# A nanobody against an Acidithiobacillus nucleotidyltransferase domain

The surface covered by this nanobody was largely helical, with strand residues alongside, and it mixed hydrophobic side chains with charged ones. It belonged to the target, a polymerase beta nucleotidyltransferase domain-containing protein from Acidithiobacillus. Nothing was measured in the laboratory: all structures and effects on binding are computed predictions.

Target sequence: MLAGDRIRLQAQNQARSMRNAATVRIVPLLKNKLDPNHVWIFGSVARGEPSASSDIDILVEMGSTKTDLPFKERLRLIGDVCDEADVPFHCDIIAMTRGEIQQKIAAGNHFFVRLWHEKEAIYER

Starting nanobody: QVQLVESGGGLVQAGGSLRLSCAASGFTVSSTVMAWYRQAPGKEREWVAAISSRGGSTKYADSVKGRFTISRDNAKNTVYLQMNSLKPEDTAVYYCYVFLDDDYWGQGTQVTVSA

Structure prediction before any mutation:
Amino acid sequence: MLAGDRIRLQAQNQARSMRNAATVRIVPLLKNKLDPNHVWIFGSVARGEPSASSDIDILVEMGSTKTDLPFKERLRLIGDVCDEADVPFHCDIIAMTRGEIQQKIAAGNHFFVRLWHEKEAIYER
Amino acid sequence: QVQLVESGGGLVQAGGSLRLSCAASGFTVSSTVMAWYRQAPGKEREWVAAISSRGGSTKYADSVKGRFTISRDNAKNTVYLQMNSLKPEDTAVYYCYVFLDDDYWGQGTQVTVSA
């Protein structure tokens, strides 16, 4: 096995471990606080390429009961999820409504387009 | 049932034009954002263009801006991509896309631009 192959295998194993921890620990908390229709991972974990210091990047599509949730309240609930999940890595969570997601698609925002290309579902209603 | 059916792909010389069509069923194209994506061999799928609901404002990837035009015909429930001044690097499978309750993709239509 070439040295580059070992590095890629280690990254893929780490990505699997982080995704599994998010599914077991983070998703249940998100279900309780944000009533999601979808939870996706994106970024380096979704690509199978995390480094040792990588965060897990998560996008939440909030359910219809949360369409009026103010931004400050979203940040508070996300903070609670990250604190309560007790995972051995940092998590970055973005919470959006379906309409907000559709507007980002329409706008062609570079960050969102990349996110949307690489996303992988870890929960669907 | 939501369905997207692309057509209009083919082989064209560089500098030529093609018009792609996406016939939609199971939802109204004017009620949501519609987009075109493309995927070249060995490359990741990339966003090309989008048209917003109702007002119909449009956005384009930098690589196609000024050459491609997305449009909608509400009477036919169809979205179009007019592609002008085609280049070999535009060669790809082109996909129509909508996000409703889930992701919905068309089957894709091949566009091949020869030098």

Residues are numbered sequentially along each chain, not by an antibody scheme. The binder's CDR3 loop lay along the target's R98, I101, I105 and W116, while CDR1 and CDR2 met the target near A106. The binder's framework also took part, with W47 against the target's G108 and V113, and E44 and R45 against its H117. Each variant was made from the running best, initially the starting nanobody, and compared with it.

## CDR3 against the helices and strands

D101F put an aromatic ring in place of a CDR3 aspartate that only grazed the target's H38 and R98. As far as predicted binding went, the change was highly detrimental, and it was dropped. The variant could not be placed reliably on the target. The aspartate's faint contacts do not explain so large a loss.

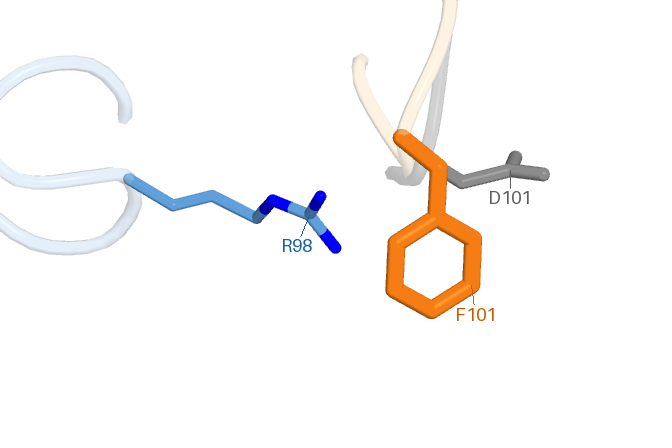
D101F laid onto the earlier pose near target R98, with the old side chain gray, the new one orange and target residues blue. In every panel, a dashed line is a polar contact in that particular model; a bond that most other predictions lack is treated as absent in the text.

Y97S shortened a CDR3 tyrosine that rested against the target's I105 and W116 and formed a hydrogen bond with W116. Incorporating it was predicted to reduce affinity sharply. No dependable binding arrangement emerged. Serine retains a hydroxyl, but probably cannot reach as far or cover the same hydrophobic surface.

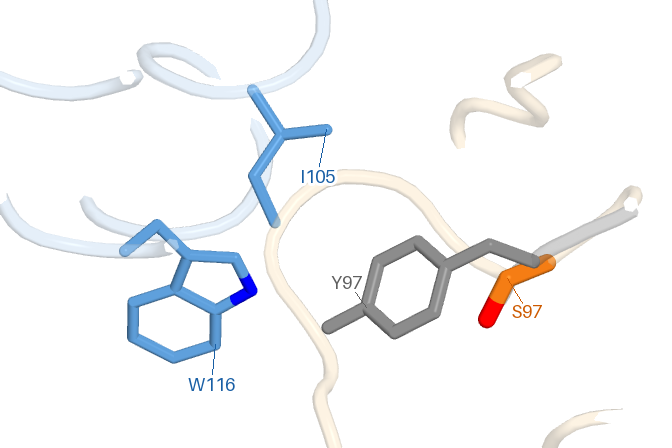
Y97S superimposed on the earlier pose, with target I105 and W116.

F99A removed a CDR3 ring nestled among the target's W40, R98, I101 and W116, at a position that also made a backbone hydrogen bond with the target's Q102. The computed verdict was strongly destabilizing for binding. The complex became uncertain, plausibly because a methyl group left most of the ring's space empty.

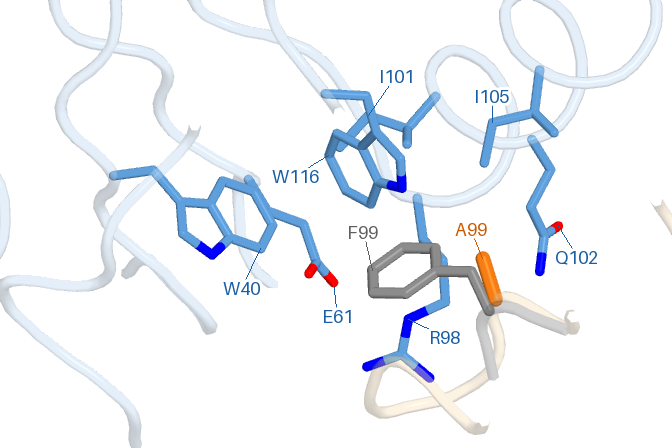
F99A overlaid on the earlier pose among target W40, R98, I101 and W116.

## The A106 patch and the flank of CDR3

A50L enlarged a CDR2 alanine that sat against the target's A106. The model indicated a greatly weakened interface and offered no trustworthy placement. Two alanines in contact bring their backbones close together, so leucine may simply have lacked room.

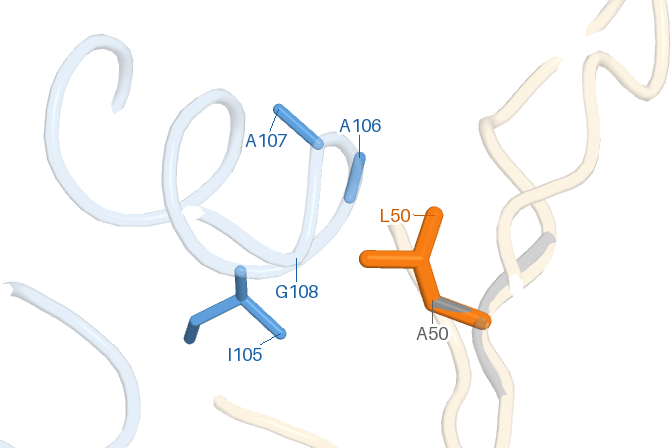
A50L laid onto the earlier pose beside target I105, A106, A107 and G108.

D101Y returned to the binder aspartate that brushed the target's H38 and R98, this time with tyrosine. Of the two designs, the running best was by far the better predicted binder. The variant's position on the target was unresolved. Since both aromatic replacements fared alike, the aspartate may have supported the loop's shape or complemented nearby positive charge.

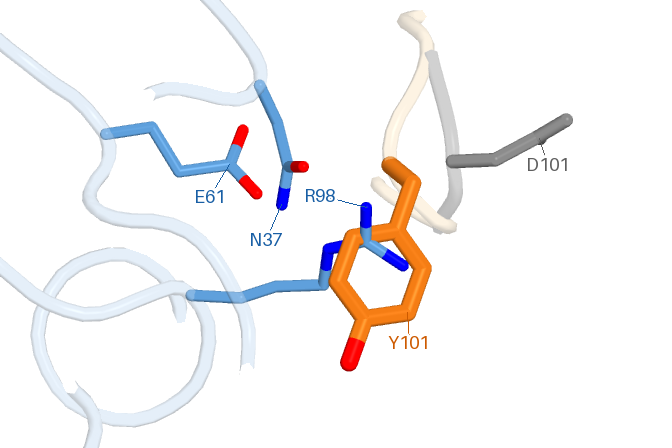
D101Y superimposed on the earlier pose near target N37, E61 and R98.

V33T swapped a methyl for a hydroxyl on a CDR1 valine that touched the target's Q102 and A106. It rendered the modelled binder much less sticky toward the target, with no well-defined complex. Threonine and valine are nearly the same shape, which points to polarity as the likely problem.

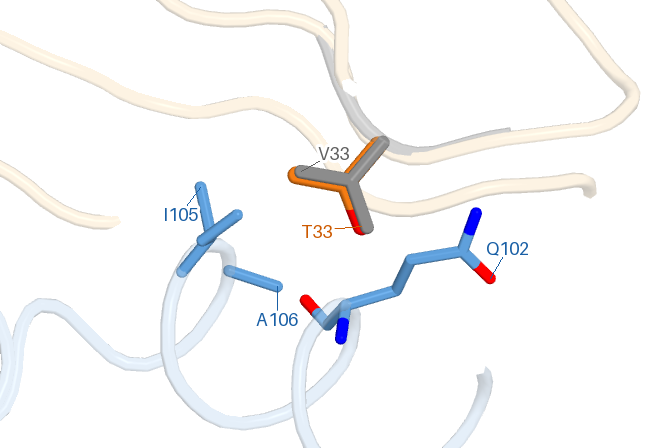
V33T overlaid on the earlier pose with target Q102, I105 and A106.

V33R placed a long, positively charged side chain at the same contact with the target's Q102 and A106. For predicted binding, this was severely detrimental. No reliable arrangement was found. Like threonine, arginine brought polar atoms to a spot that apparently suited a hydrocarbon, and its length may have added crowding.

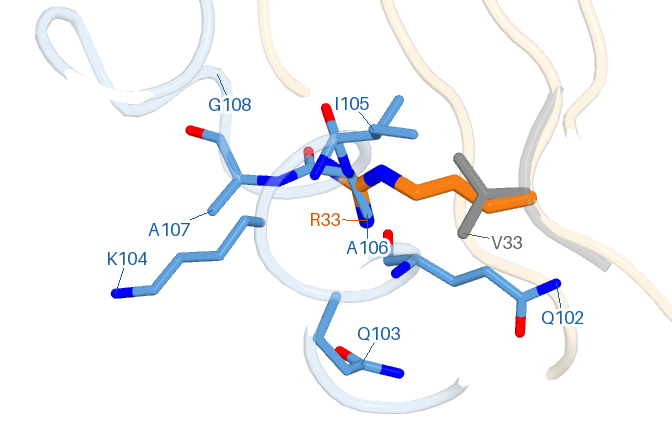
V33R laid onto the earlier pose along target residues Q102 to G108.

## The W40 and W116 surface and its neighbors

F99S put a small polar residue where the binder's phenylalanine met the target's W40, R98, I101 and W116. Incorporating it was expected to cut affinity steeply. The model could not settle on a complex. As with alanine, the missing ring was the likely cause, and a hydroxyl so near the backbone seemed no substitute.

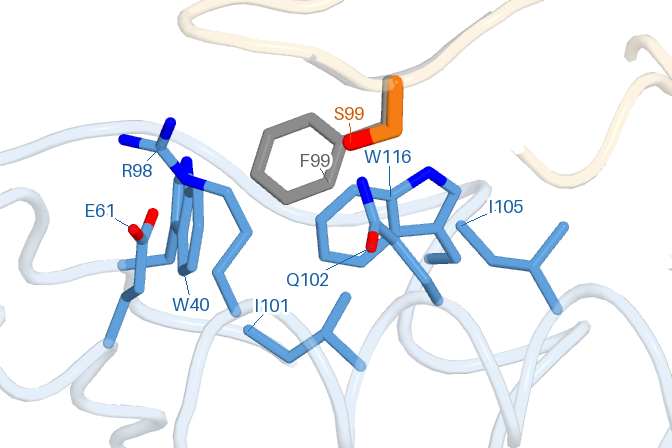
F99S superimposed on the earlier pose among target W40, R98, I101 and W116.

F99V offered the same group of target residues a branched hydrophobic side chain in place of the ring. The predicted verdict was heavily destabilizing for binding, and the placement was again uncertain. Hydrophobicity alone appeared insufficient, since valine lacks the reach and flat face of an aromatic residue.

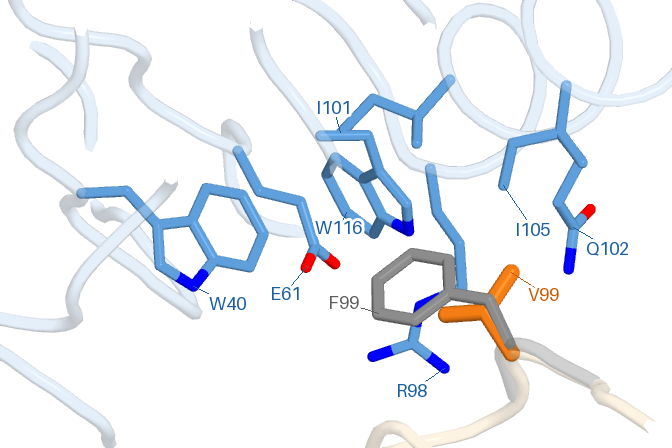
F99V overlaid on the earlier pose among target W40, R98, I101 and W116.

A50Y introduced a large ring at the CDR2 alanine facing the target's A106. According to the model, it weakened the interface drastically, leaving no credible arrangement. Together with the leucine variant, this suggested a tight gap that could not accept bulk, whether aliphatic or aromatic.

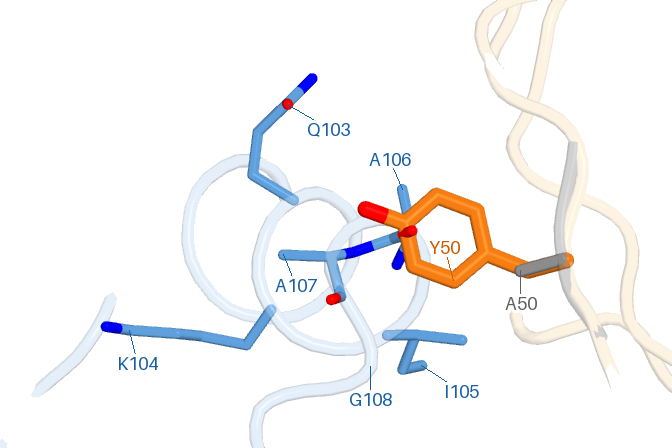
A50Y laid onto the earlier pose along target residues Q103 to G108.

D103Y replaced a CDR3 aspartate that formed a salt bridge with the target's K119. Between this variant and the running best, the prediction overwhelmingly favored the running best. The variant had no dependable position on the target. Uncharged tyrosine cannot form that ion pair, which probably helped hold the loop against the target.

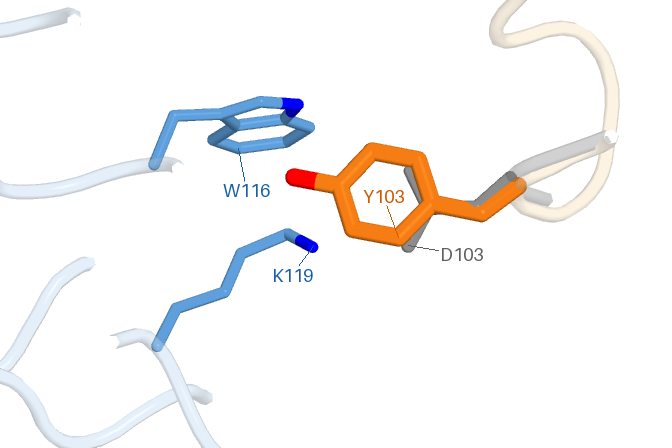
D103Y superimposed on the earlier pose with target W116 and K119.

## CDR2 and the middle of CDR3

R54S removed a positive charge from CDR2, at an arginine with no persistent target contact. It made the modelled binder far stickier toward the target, and the variant became the running best. Serine made no steady contact either, although the binder's F99 now touched the target's I105 and no longer rested on R98. These contacts leave the size of the gain unexplained; an indirect effect on loop shape or overall charge is possible.

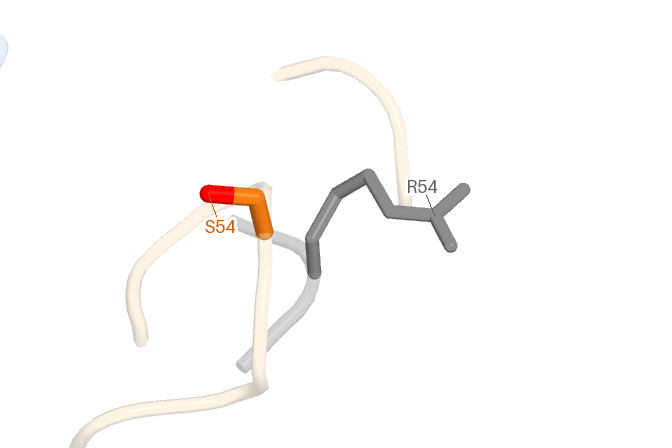
R54S in close-up, with no target residue near enough to be drawn.

F99Y, made on the R54S background, added a hydroxyl to the ring lying against the target's W40, I101, I105 and W116. As far as predicted binding went, it was beneficial, and it was carried forward. Tyrosine kept those contacts and the backbone hydrogen bond with Q102. It also formed hydrogen bonds with the target's H38 and E61 and lay against E61 and R98. The site thus seemed to suit a full ring, with polar partners waiting at its tip.

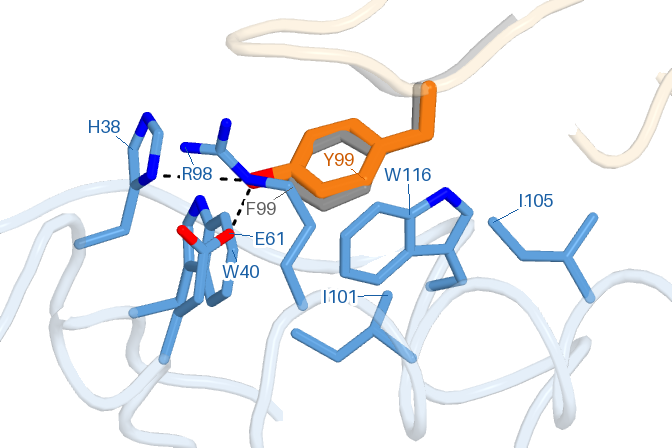
F99Y among target H38, W40, E61, R98, I101, I105 and W116.

L100Y, made on the running best R54S/F99Y, altered a CDR3 leucine linked to the target's R98 by a backbone hydrogen bond. Incorporating it was predicted to reduce affinity, so it was not kept. The hydrogen bond disappeared, and tyrosine only skimmed the target's R98 and Q102. The ring may have shifted the loop without finding a useful surface of its own.

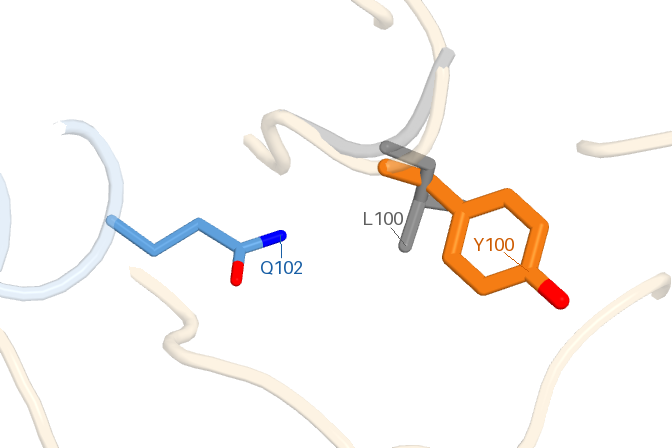
L100Y beside target Q102.

## Contacts around W116, K119 and Q102

Y97T put a short, branched side chain in place of the binder tyrosine that touched the target's I105 and formed a hydrogen bond with W116. The computed verdict was strongly destabilizing for binding, and no reliable complex was obtained. As with serine, a hydroxyl apparently could not do the job without the ring that positioned it.

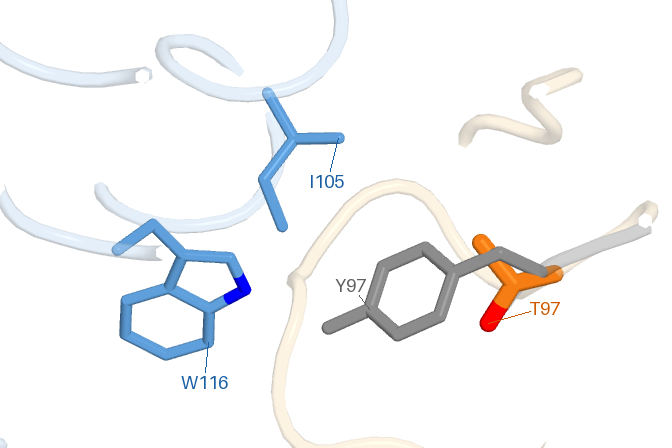
Y97T overlaid on the earlier pose with target I105 and W116.

D103T exchanged the binder aspartate paired with the target's K119 for a neutral residue of similar size. The model showed a much weaker interface and could not place the variant with confidence. Because threonine adds little bulk, the lost charge was the simplest explanation for both this result and that of D103Y.

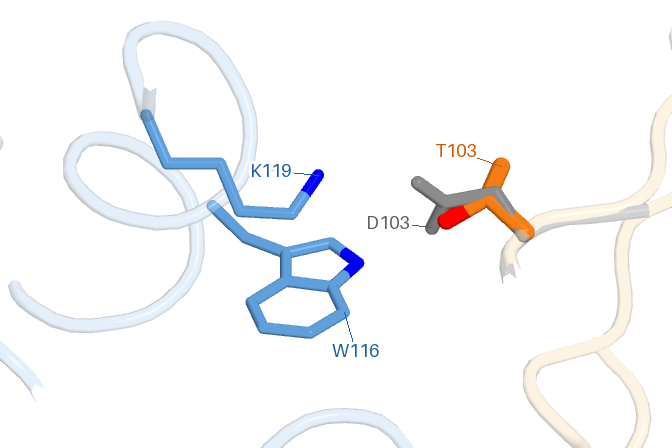
D103T with target W116 and K119.

V33T was tried again, now on R54S/F99Y, where the binder's valine still touched the target's Q102 and A106. Of the pair, the running best was predicted to bind far better. This time the complex was resolved: threonine kept the A106 contact but lost the one with Q102. The result on both backgrounds supported a preference for a nonpolar side chain here.

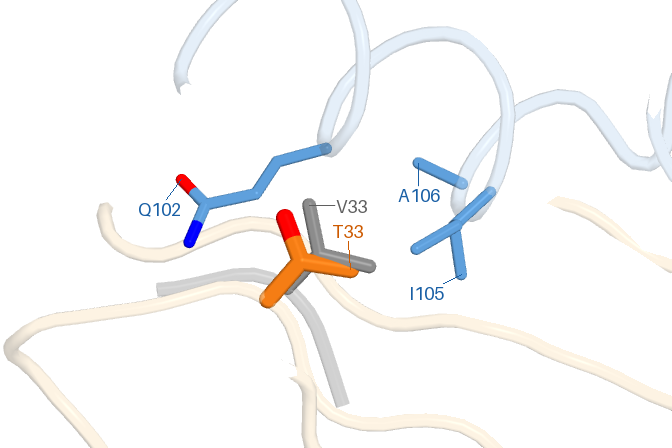
V33T with target Q102, I105 and A106.

L100V shortened the binder leucine at the backbone hydrogen bond with the target's R98. It left the modelled binder less sticky toward the target and was set aside. The hydrogen bond survived, so the contacts do not account for the decline. With both tyrosine and valine falling short, leucine may have best suited the loop's conformation.

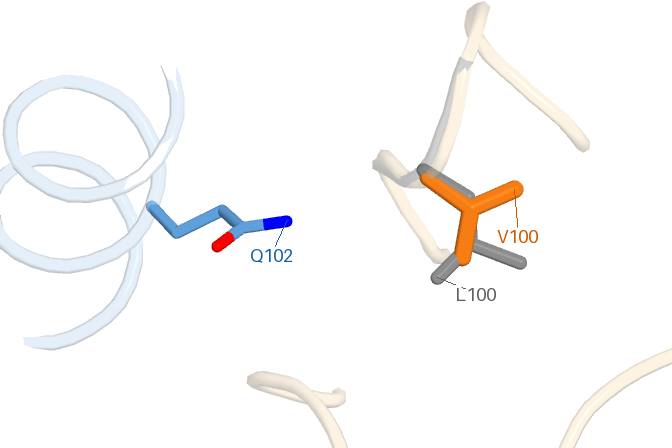
L100V beside target Q102.

D103W put the largest aromatic side chain at the binder's salt bridge with the target's K119. For predicted binding, it was highly detrimental, and the complex was left undefined. Every neutral replacement tried here, small or large, had fared similarly, consistent with a need for negative charge.

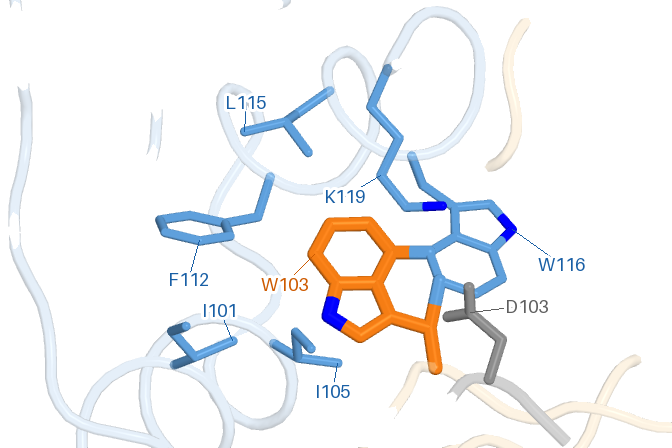
D103W among target I101, I105, F112, L115, W116 and K119.

## The complete interface

The best design overall was R54S/F99Y, predicted to bind far better than the starting nanobody and modelled with a confident interface.

Final nanobody: QVQLVESGGGLVQAGGSLRLSCAASGFTVSSTVMAWYRQAPGKEREWVAAISSSGGSTKYADSVKGRFTISRDNAKNTVYLQMNSLKPEDTAVYYCYVYLDDDYWGQGTQVTVSA

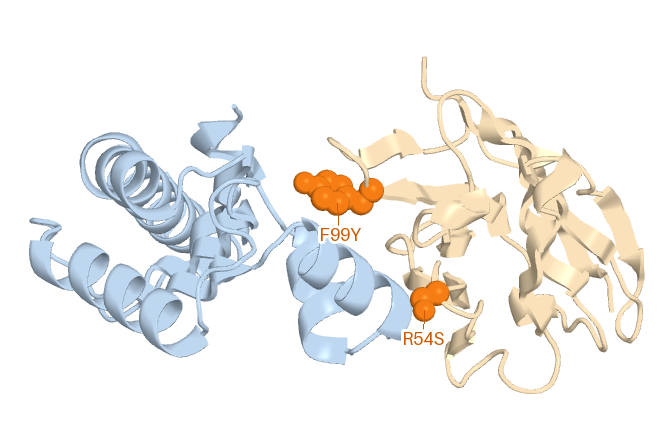
The whole final complex, with the target pale blue, the binder pale orange and the side chains that differ from the start as orange spheres.

The predictions favored an interface built around the binder's aromatic CDR3 residues. Position 99 did best with tyrosine, whose ring met the target's W40, I101, I105 and W116 while its hydroxyl could reach H38 and E61. Position 97 also favored tyrosine, against the target's I105 and W116, and position 103 favored aspartate opposite its K119. Near the target's A106, the preference was for compact nonpolar residues, valine at binder position 33 and alanine at 50.

Less directly explained were the preferences for leucine at binder position 100, aspartate at 101 and serine over arginine at 54. The final model also had binder T32 forming a hydrogen bond with the target's Q102, W47 forming one with the backbone of its I105, and E44 pairing with its R114. None of these was varied, nor was the binder's D102, which stayed near the like-charged E124 of the target.

The predictions argued against shrinking the rings at binder positions 97 and 99, neutralizing 103, adding polarity at 33, or adding bulk at 50 or 101.